# Tuning an antibody Fv against a glutaredoxin domain

The surface covered by this Fv consisted of one face of a helix and the neighbouring loops, with acidic and basic side chains around a tryptophan. It belonged to a glutaredoxin domain-containing protein from Actinomycetota.

Target sequence: MSEIVLYGADWCGDCRRAKAWLREHEVPFTDVDVEHDDAARDKAIEIAGGRKNIPVIVLPDGAVLVEPTTTQLAQAIKR

Starting Fv: VH: EVQLQQSGAELVKPGASVKLSCTASGFTIYSQEIHWVKQRPEQGLEWIGRIKAGAGSTKYDPKFQGKATITADTSSNTAYLQLSSLTSEDTAVYYCARFSNEAYWGQGTTLTVSS VL: DIVLTQSQKFMSTSVGDRVSVTCKASQNVNSFLAWYQQKPGQSPKALIYSATSRHSGVPDRFTGSGSGTDFTLTISNVQSEDLAEYFCQQDESTYLTFGGGTKLEIK

Predicted structure:
Amino acid sequence: MSEIVLYGADWCGDCRRAKAWLREHEVPFTDVDVEHDDAARDKAIEIAGGRKNIPVIVLPDGAVLVEPTTTQLAQAIKR
Amino acid sequence: EVQLQQSGAELVKPGASVKLSCTASGFTIYSQEIHWVKQRPEQGLEWIGRIKAGAGSTKYDPKFQGKATITADTSSNTAYLQLSSLTSEDTAVYYCARFSNEAYWGQGTTLTVSS
Amino acid sequence: DIVLTQSQKFMSTSVGDRVSVTCKASQNVNSFLAWYQQKPGQSPKALIYSATSRHSGVPDRFTGSGSGTDFTLTISNVQSEDLAEYFCQQDESTYLTFGGGTKLEIK
């Protein structure tokens, strides 16, 4: 079973909020820093269809969320 | 030496529009969120919105939707706040800020809307 | 909207005293709570981030505490230069909000 992967950066408020929500609800995830890793940044953009928006969150079923609200994140995880 | 330098005071008439600027030094806005905050005496601090300058992604408090437009020019390292259809309620000091762990505020721009 | 309530609008104290400024959130903000100091005629300055962490250069007489919904900024050994208004701010939500402020008067 694959783990949630979050592509984000420390300066990003939406990234911090998404990670806090995942931790609070004990949902494991891999935190990928795109600020200091050009390959990771390029990967996140590719996954997001060319968008530079962060966070980019990849769910275990392959669904992709780009810059989601915590409500959208919660709904996507429950489905 | 992180600094946010804001444009000078503005005196404008009701119904007009104004565009305030906020130029960063000591960091690039490309990898930051730049926030705008309104302060009136006795009304306190009101968050207007923010921009992620790299993506151009904006978010606004619903009270400012349609009133405020936040933009950025990463080549000049400058964020902007445009306010439209000005009324006396828009008279305030406007701050730009960076609210990561190391929070920094600009010096503020006084906007006076007077007939 | 997450409402931050600072129930005391005004506080009066003396040099050397210990004073506590409170902030209550209308819902859980975890530790996404900051404190700012605004002296008359100046822009806000950062004191505390993440509820308890002091910004660099902030004297250790300023202490943040709390989590969830109840937060406190404590100023021990109050100095005359601590005359200011103190605001809490949350960023648990995408829609940031501020407390109404507490004006500290030094006798």

All structures and binding outcomes here were computed, not measured. Numbering runs sequentially along each chain. Binder residues are marked heavy or light, and the reference means the best design so far, initially the starting Fv.

## Trial 1

Light N28S and D91L together were a large predicted setback for binding, and the variant could not be placed reliably. Light D91 had formed a salt bridge with target R16, while light N28 only grazed target E24. Leucine cannot pair with arginine, making it the likelier cause.

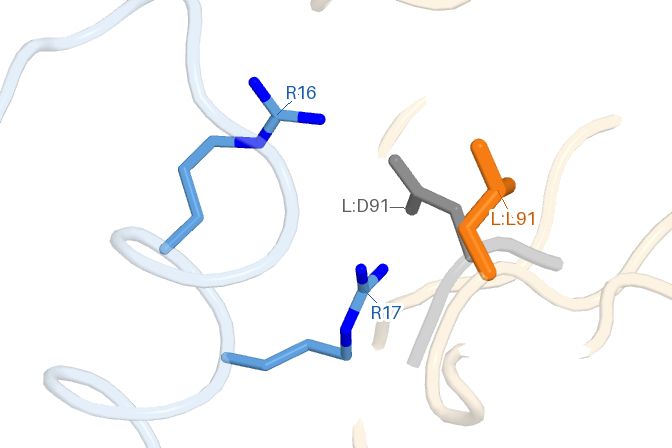
Light D91L with target R16 and R17, showing the old side chain in gray, the new in orange and target residues in blue. Each close-up shows one of several predicted models, with close polar atoms joined by dashes; the text goes by what most predictions agree on, which may be fewer bonds.

## Trial 2

Between the reference and the light N30D, L96N variant, neither was the better predicted binder. Light D30 put a negative charge near target E24, with no evident net cost, and light position 96 had no lasting target contact either way.

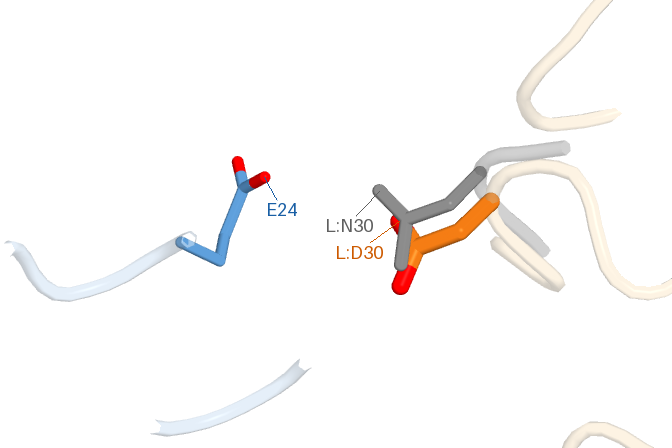
Light N30D with target E24.

## Trial 3

With heavy A55E and F99I plus light F32Y and E92G, the Fv likely ranked below the reference as a binder. Heavy E55 hydrogen-bonded to the target I54 backbone, but left target K52 and approached the like-charged E67. Light Y32 kept contact with target A20 but lost R16. These changes may have outweighed a new salt bridge from heavy R50 to target E67.

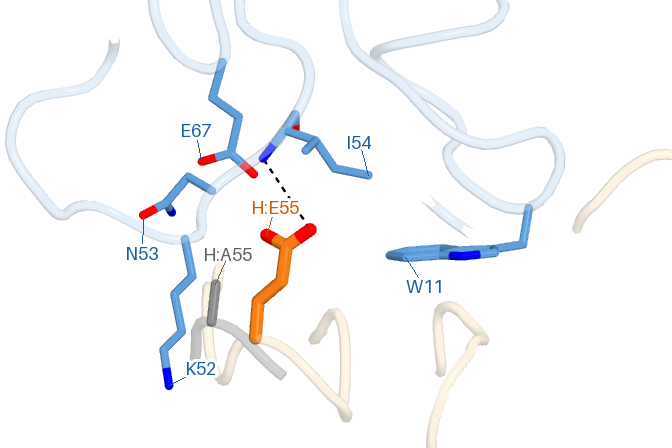
Heavy A55E with target K52, N53, I54 and E67.

## Trial 4

Next to the reference, the variant with heavy S57Y and light F32Y was predicted to bind far worse, and its position was uncertain. Heavy S57 had hydrogen-bonded to target E67, and light F32 had rested against target R16 and A20. Either tyrosine may have crowded its site.

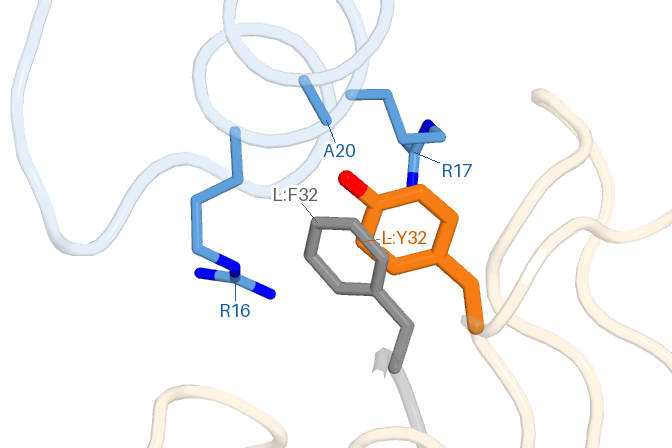
Light F32Y with target R16, R17 and A20.

## Trial 5

Heavy A55R with light S93L was a major setback for predicted binding, leaving no dependable model of the complex. Heavy A55 had nestled against target K52 and N53, where arginine would add bulk and positive charge beside a lysine. Light S93 had only brushed target R17.

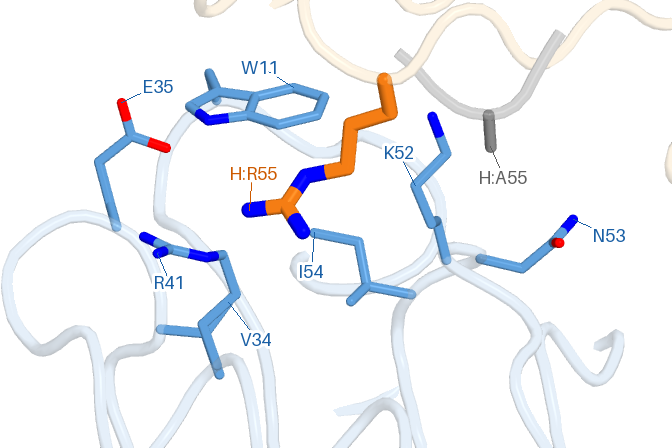
Heavy A55R with target R41, K52, N53 and nearby residues.

## Trial 6

Between the reference and a variant with heavy S31H, G54R and F99V plus light D91K, the better predicted binder was the reference, by far. The variant's placement was unresolved. Both new positive charges replaced residues near basic ones, heavy G54 by target K52 and light D91 by target R16, suggesting repulsion. Heavy S31's hydrogen bonds to target W11 and E35 were also at risk.

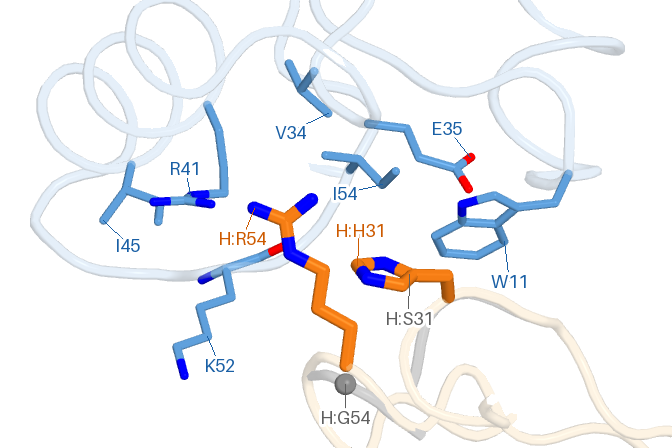
Heavy G54R and S31H with target W11, E35, R41 and K52.

## Trial 7

With heavy S31Q and E33Y plus light D91E and T94Q, the Fv likely ranked far below the reference, with no trustworthy binding geometry. Every replaced residue had made a hydrogen bond, including heavy E33 to the target G13 backbone and light T94 to target D14. Larger side chains may have upset that fit.

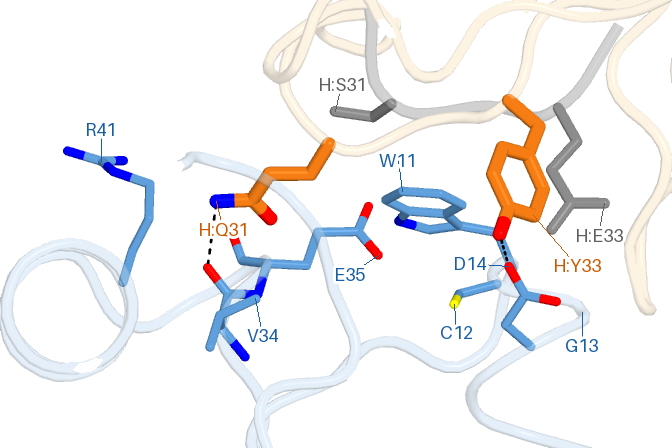
Heavy S31Q and E33Y with target W11, C12, G13, D14 and E35.

## Trial 8

Next to the reference, the variant with heavy A55S and light N30I was predicted to bind better. Heavy S55 stayed against target K52 and N53, while light I30 lightly touched target A20 as well as E24. A small polar residue by the loop and a nonpolar one by the helix plausibly suited both sites. Both were carried forward.

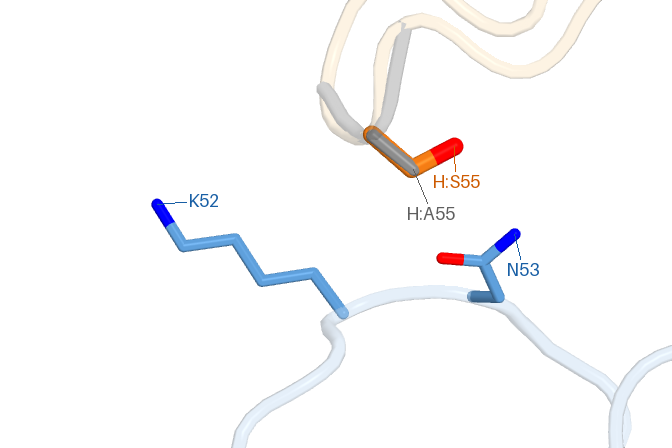
Heavy A55S with target K52 and N53.

## Trial 9

Heavy Q32A and light E92A together improved predicted binding and joined the reference. Before and after, these positions only skimmed target W11 and R17, respectively, so the contacts did not explain the gain.

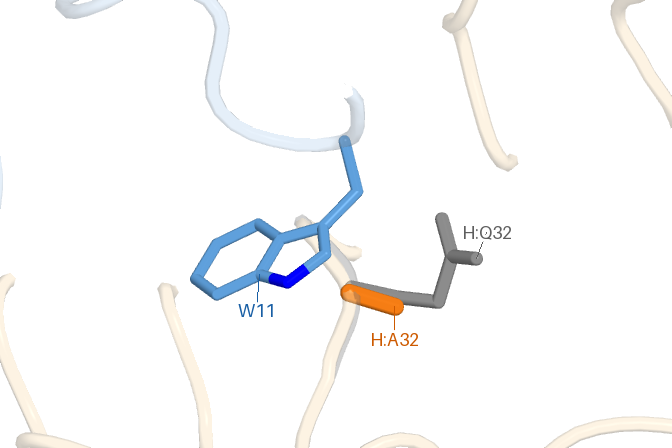
Heavy Q32A with target W11.

## Trial 10

Between the reference and the heavy Y30G, R50K variant, the better predicted binder was the reference. Heavy K50 preserved the salt bridge to target D14 but sat near the positive target R17. Heavy G30 lost a faint contact with target K52 and may have loosened its own loop.

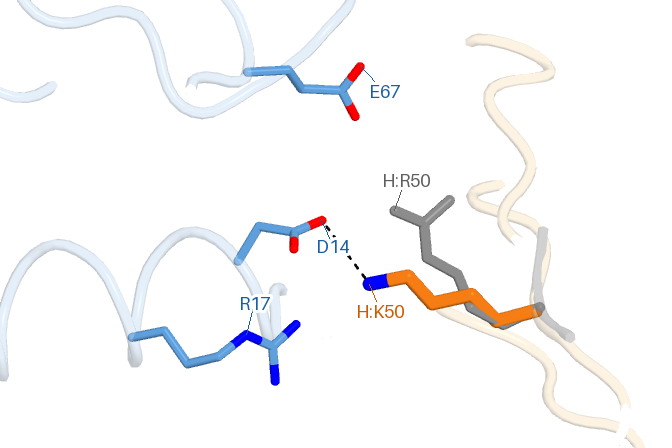
Heavy R50K with target D14, R17 and E67.

## Trial 11

With heavy E33N, R50K and S55Q plus light D91E, the Fv likely ranked far below the reference and could not be positioned with confidence. Heavy E33 had lain against target W11 and C12, and the shorter asparagine may not have reached them. The partners of target D14, K52 and R16 changed too, so the cause was unclear.

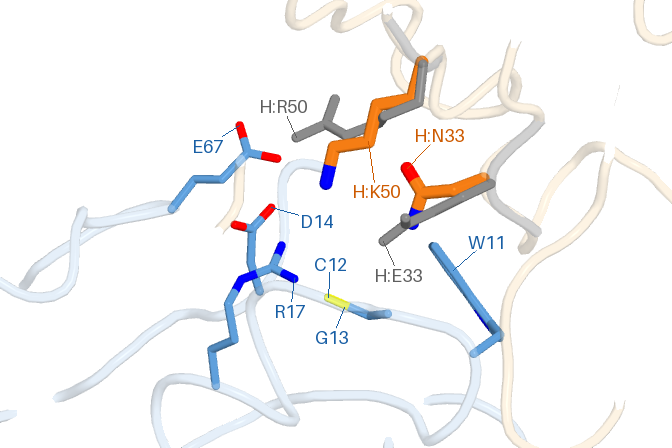
Heavy E33N and R50K, laid onto the reference pose, with target W11, C12, G13, D14, R17 and E67.

## Trial 12

Next to the reference, the light F32K, D91I variant was expected to bind far worse, and its orientation was uncertain. Target R16 had enjoyed both an aromatic neighbour and an acidic partner. Exchanging these for a positive charge and a hydrocarbon probably left it poorly accommodated.

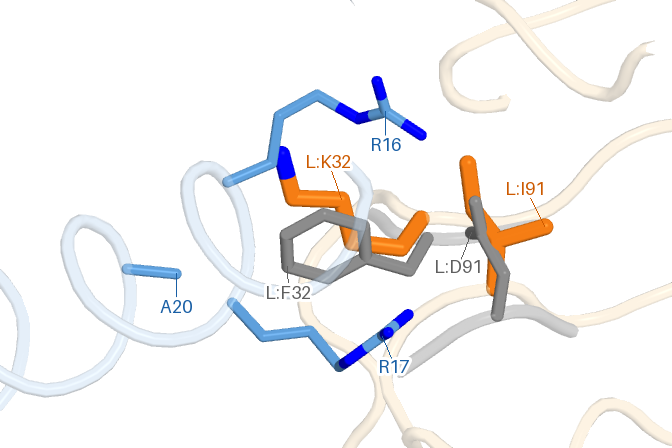
Light F32K and D91I, laid onto the reference pose, with target R16, R17 and A20.

## Trial 13

Heavy S57H and F99L with light D91E and S93L were a large predicted setback. Heavy H57 still hydrogen-bonded to target E67, and light E91 kept its backbone hydrogen bond to target R17. However, target R16 lost both its salt bridge and its slight contact with heavy position 99, which may explain the drop.

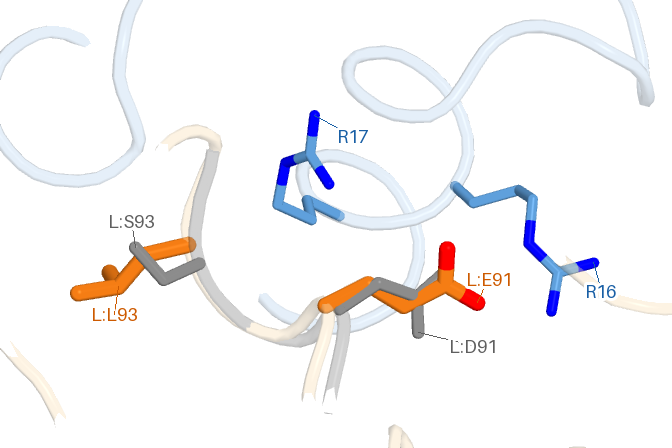
Light D91E and S93L with target R16 and R17.

## Trial 14

Between the reference and a variant with heavy Y30T and G54D plus light F32L and H55Q, the better predicted binder was the variant. Heavy D54 formed salt bridges with target R41 and K52, where glycine had hardly touched the lysine. Light L32 lay against target R17 and A20 instead of R16 and A20. Heavy T30 still grazed target W11, and light Q55 made no lasting contact.

Elsewhere, the heavy F99 backbone hydrogen-bonded to target R16, light I30 settled onto target A20, and heavy S100 replaced heavy S31 against target W11. The new charge pairing was an attractive explanation, though never isolated. All four substitutions entered the reference.

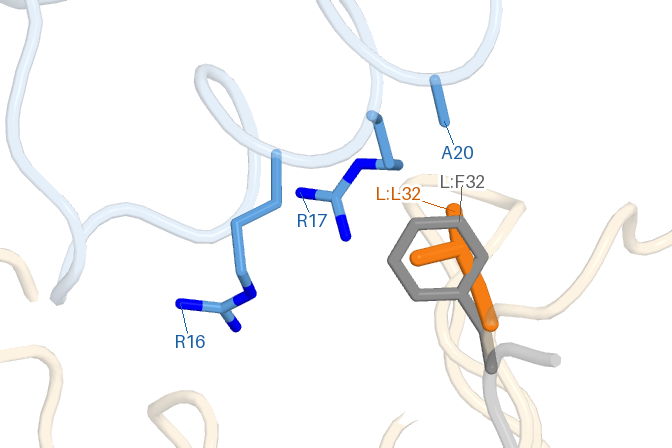
Light F32L with target R16, R17 and A20.

## Trial 15

With heavy S55V and N101L, the Fv likely ranked below the reference. Heavy V55 kept contact with target K52 and N53, and heavy L101 gained packing against target D10 and R16. But target E67 lost its salt bridge with heavy R50, which the reference had by then acquired, its hydrogen bond with heavy S57 and its packing with heavy K52. Those losses apparently mattered more.

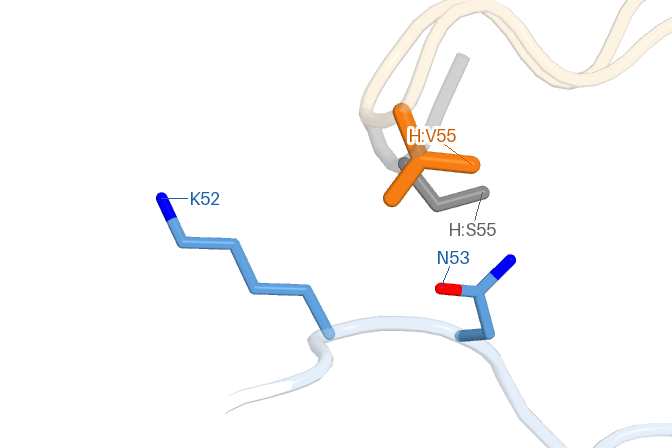
Heavy S55V with target K52 and N53.

## Trial 16

Next to the reference, the variant with heavy R50F and light D91E was predicted to bind worse. Here light E91 retained its bonds to target R16 and R17. That pointed toward heavy F50, whose uncharged ring gave up the salt bridges to target D14 and E67.

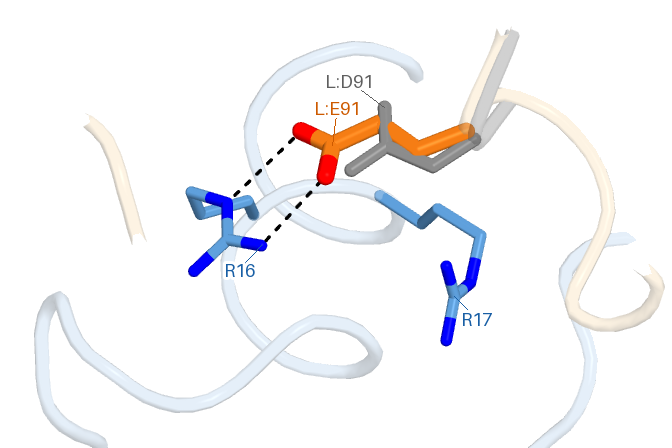
Light D91E with target R16 and R17.

## Trial 17

Heavy S31N, S55R and N101G with light N28D were a severe setback for predicted binding. Heavy R55 drew back from target K52 and N53, and the salt bridges from heavy D54 to target R41 and heavy R50 to target E67 disappeared. Heavy N31 lost the hydrogen bond to target E35, while light D28 traded one to target E24 for likely repulsion.

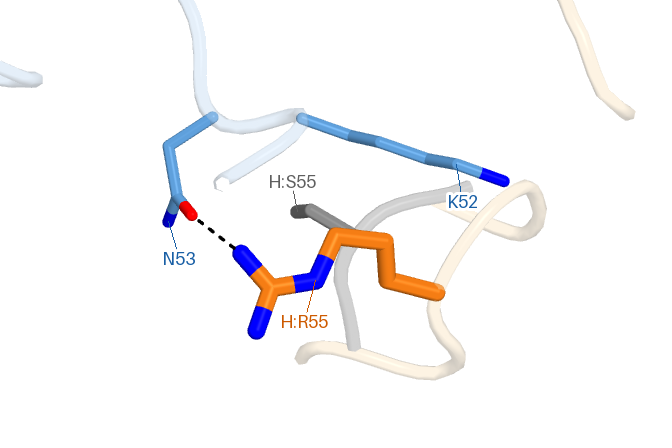
Heavy S55R with target K52 and N53.

## Trial 18

Between the reference and the variant with heavy R50W and light L96T, the better predicted binder was the reference. Heavy W50 merely brushed target D14, R17 and E67, again suggesting that a ring could not replace arginine's salt bridges. Light T96 lost a faint contact with target R17, and heavy E33 came away from target C12.

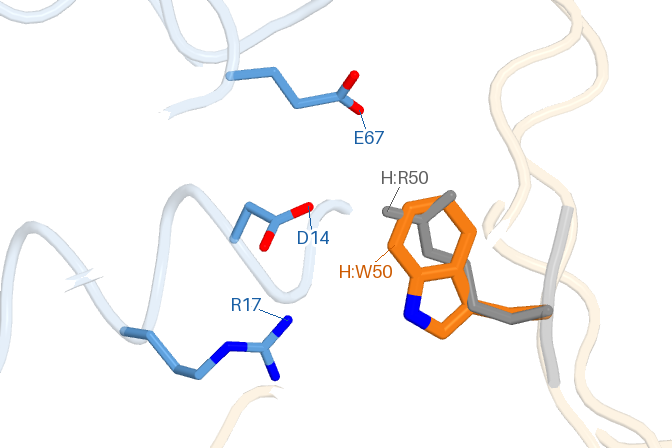
Heavy R50W with target D14, R17 and E67.

## What the target wants

The best design came from trial 14, carrying heavy Y30T, Q32A, G54D and A55S and light N30I, F32L, H55Q and E92A. Its interface was modelled confidently, and it was predicted to bind far better than the start.

Final Fv: VH: EVQLQQSGAELVKPGASVKLSCTASGFTITSAEIHWVKQRPEQGLEWIGRIKADSGSTKYDPKFQGKATITADTSSNTAYLQLSSLTSEDTAVYYCARFSNEAYWGQGTTLTVSS VL: DIVLTQSQKFMSTSVGDRVSVTCKASQNVISLLAWYQQKPGQSPKALIYSATSRQSGVPDRFTGSGSGTDFTLTISNVQSEDLAEYFCQQDASTYLTFGGGTKLEIK

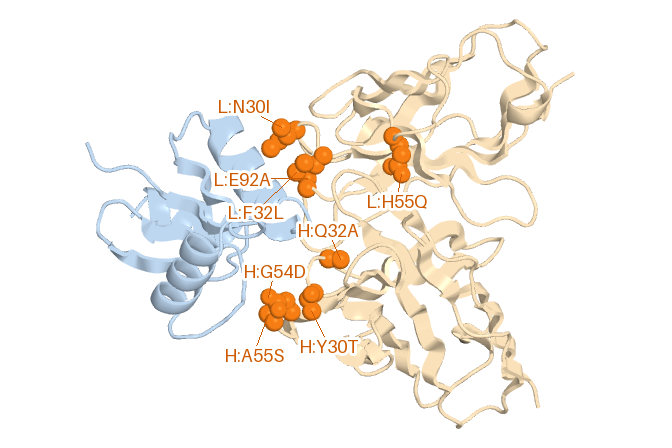
The final complex, with the target in pale blue, the binder in pale orange and side chains changed from the start as orange spheres.

The predictions favored matched charges: heavy R50 and K52 against target D14 and E67, heavy D54 against target R41 and K52, and light D91 against target R16. They favored heavy E33 at target W11, C12 and G13, and small polar residues at heavy 31, 55 and 57, facing target E35, N53 and E67, respectively. Aliphatic side chains at light 30 and 32 suited the helix around target A20.

The predictions argued against replacing heavy R50 or light D91, even with the same charge, against anything larger than serine at heavy 55, and against new positive charges near target R16 or K52. Since substitutions always came in groups, each preference remained an inference.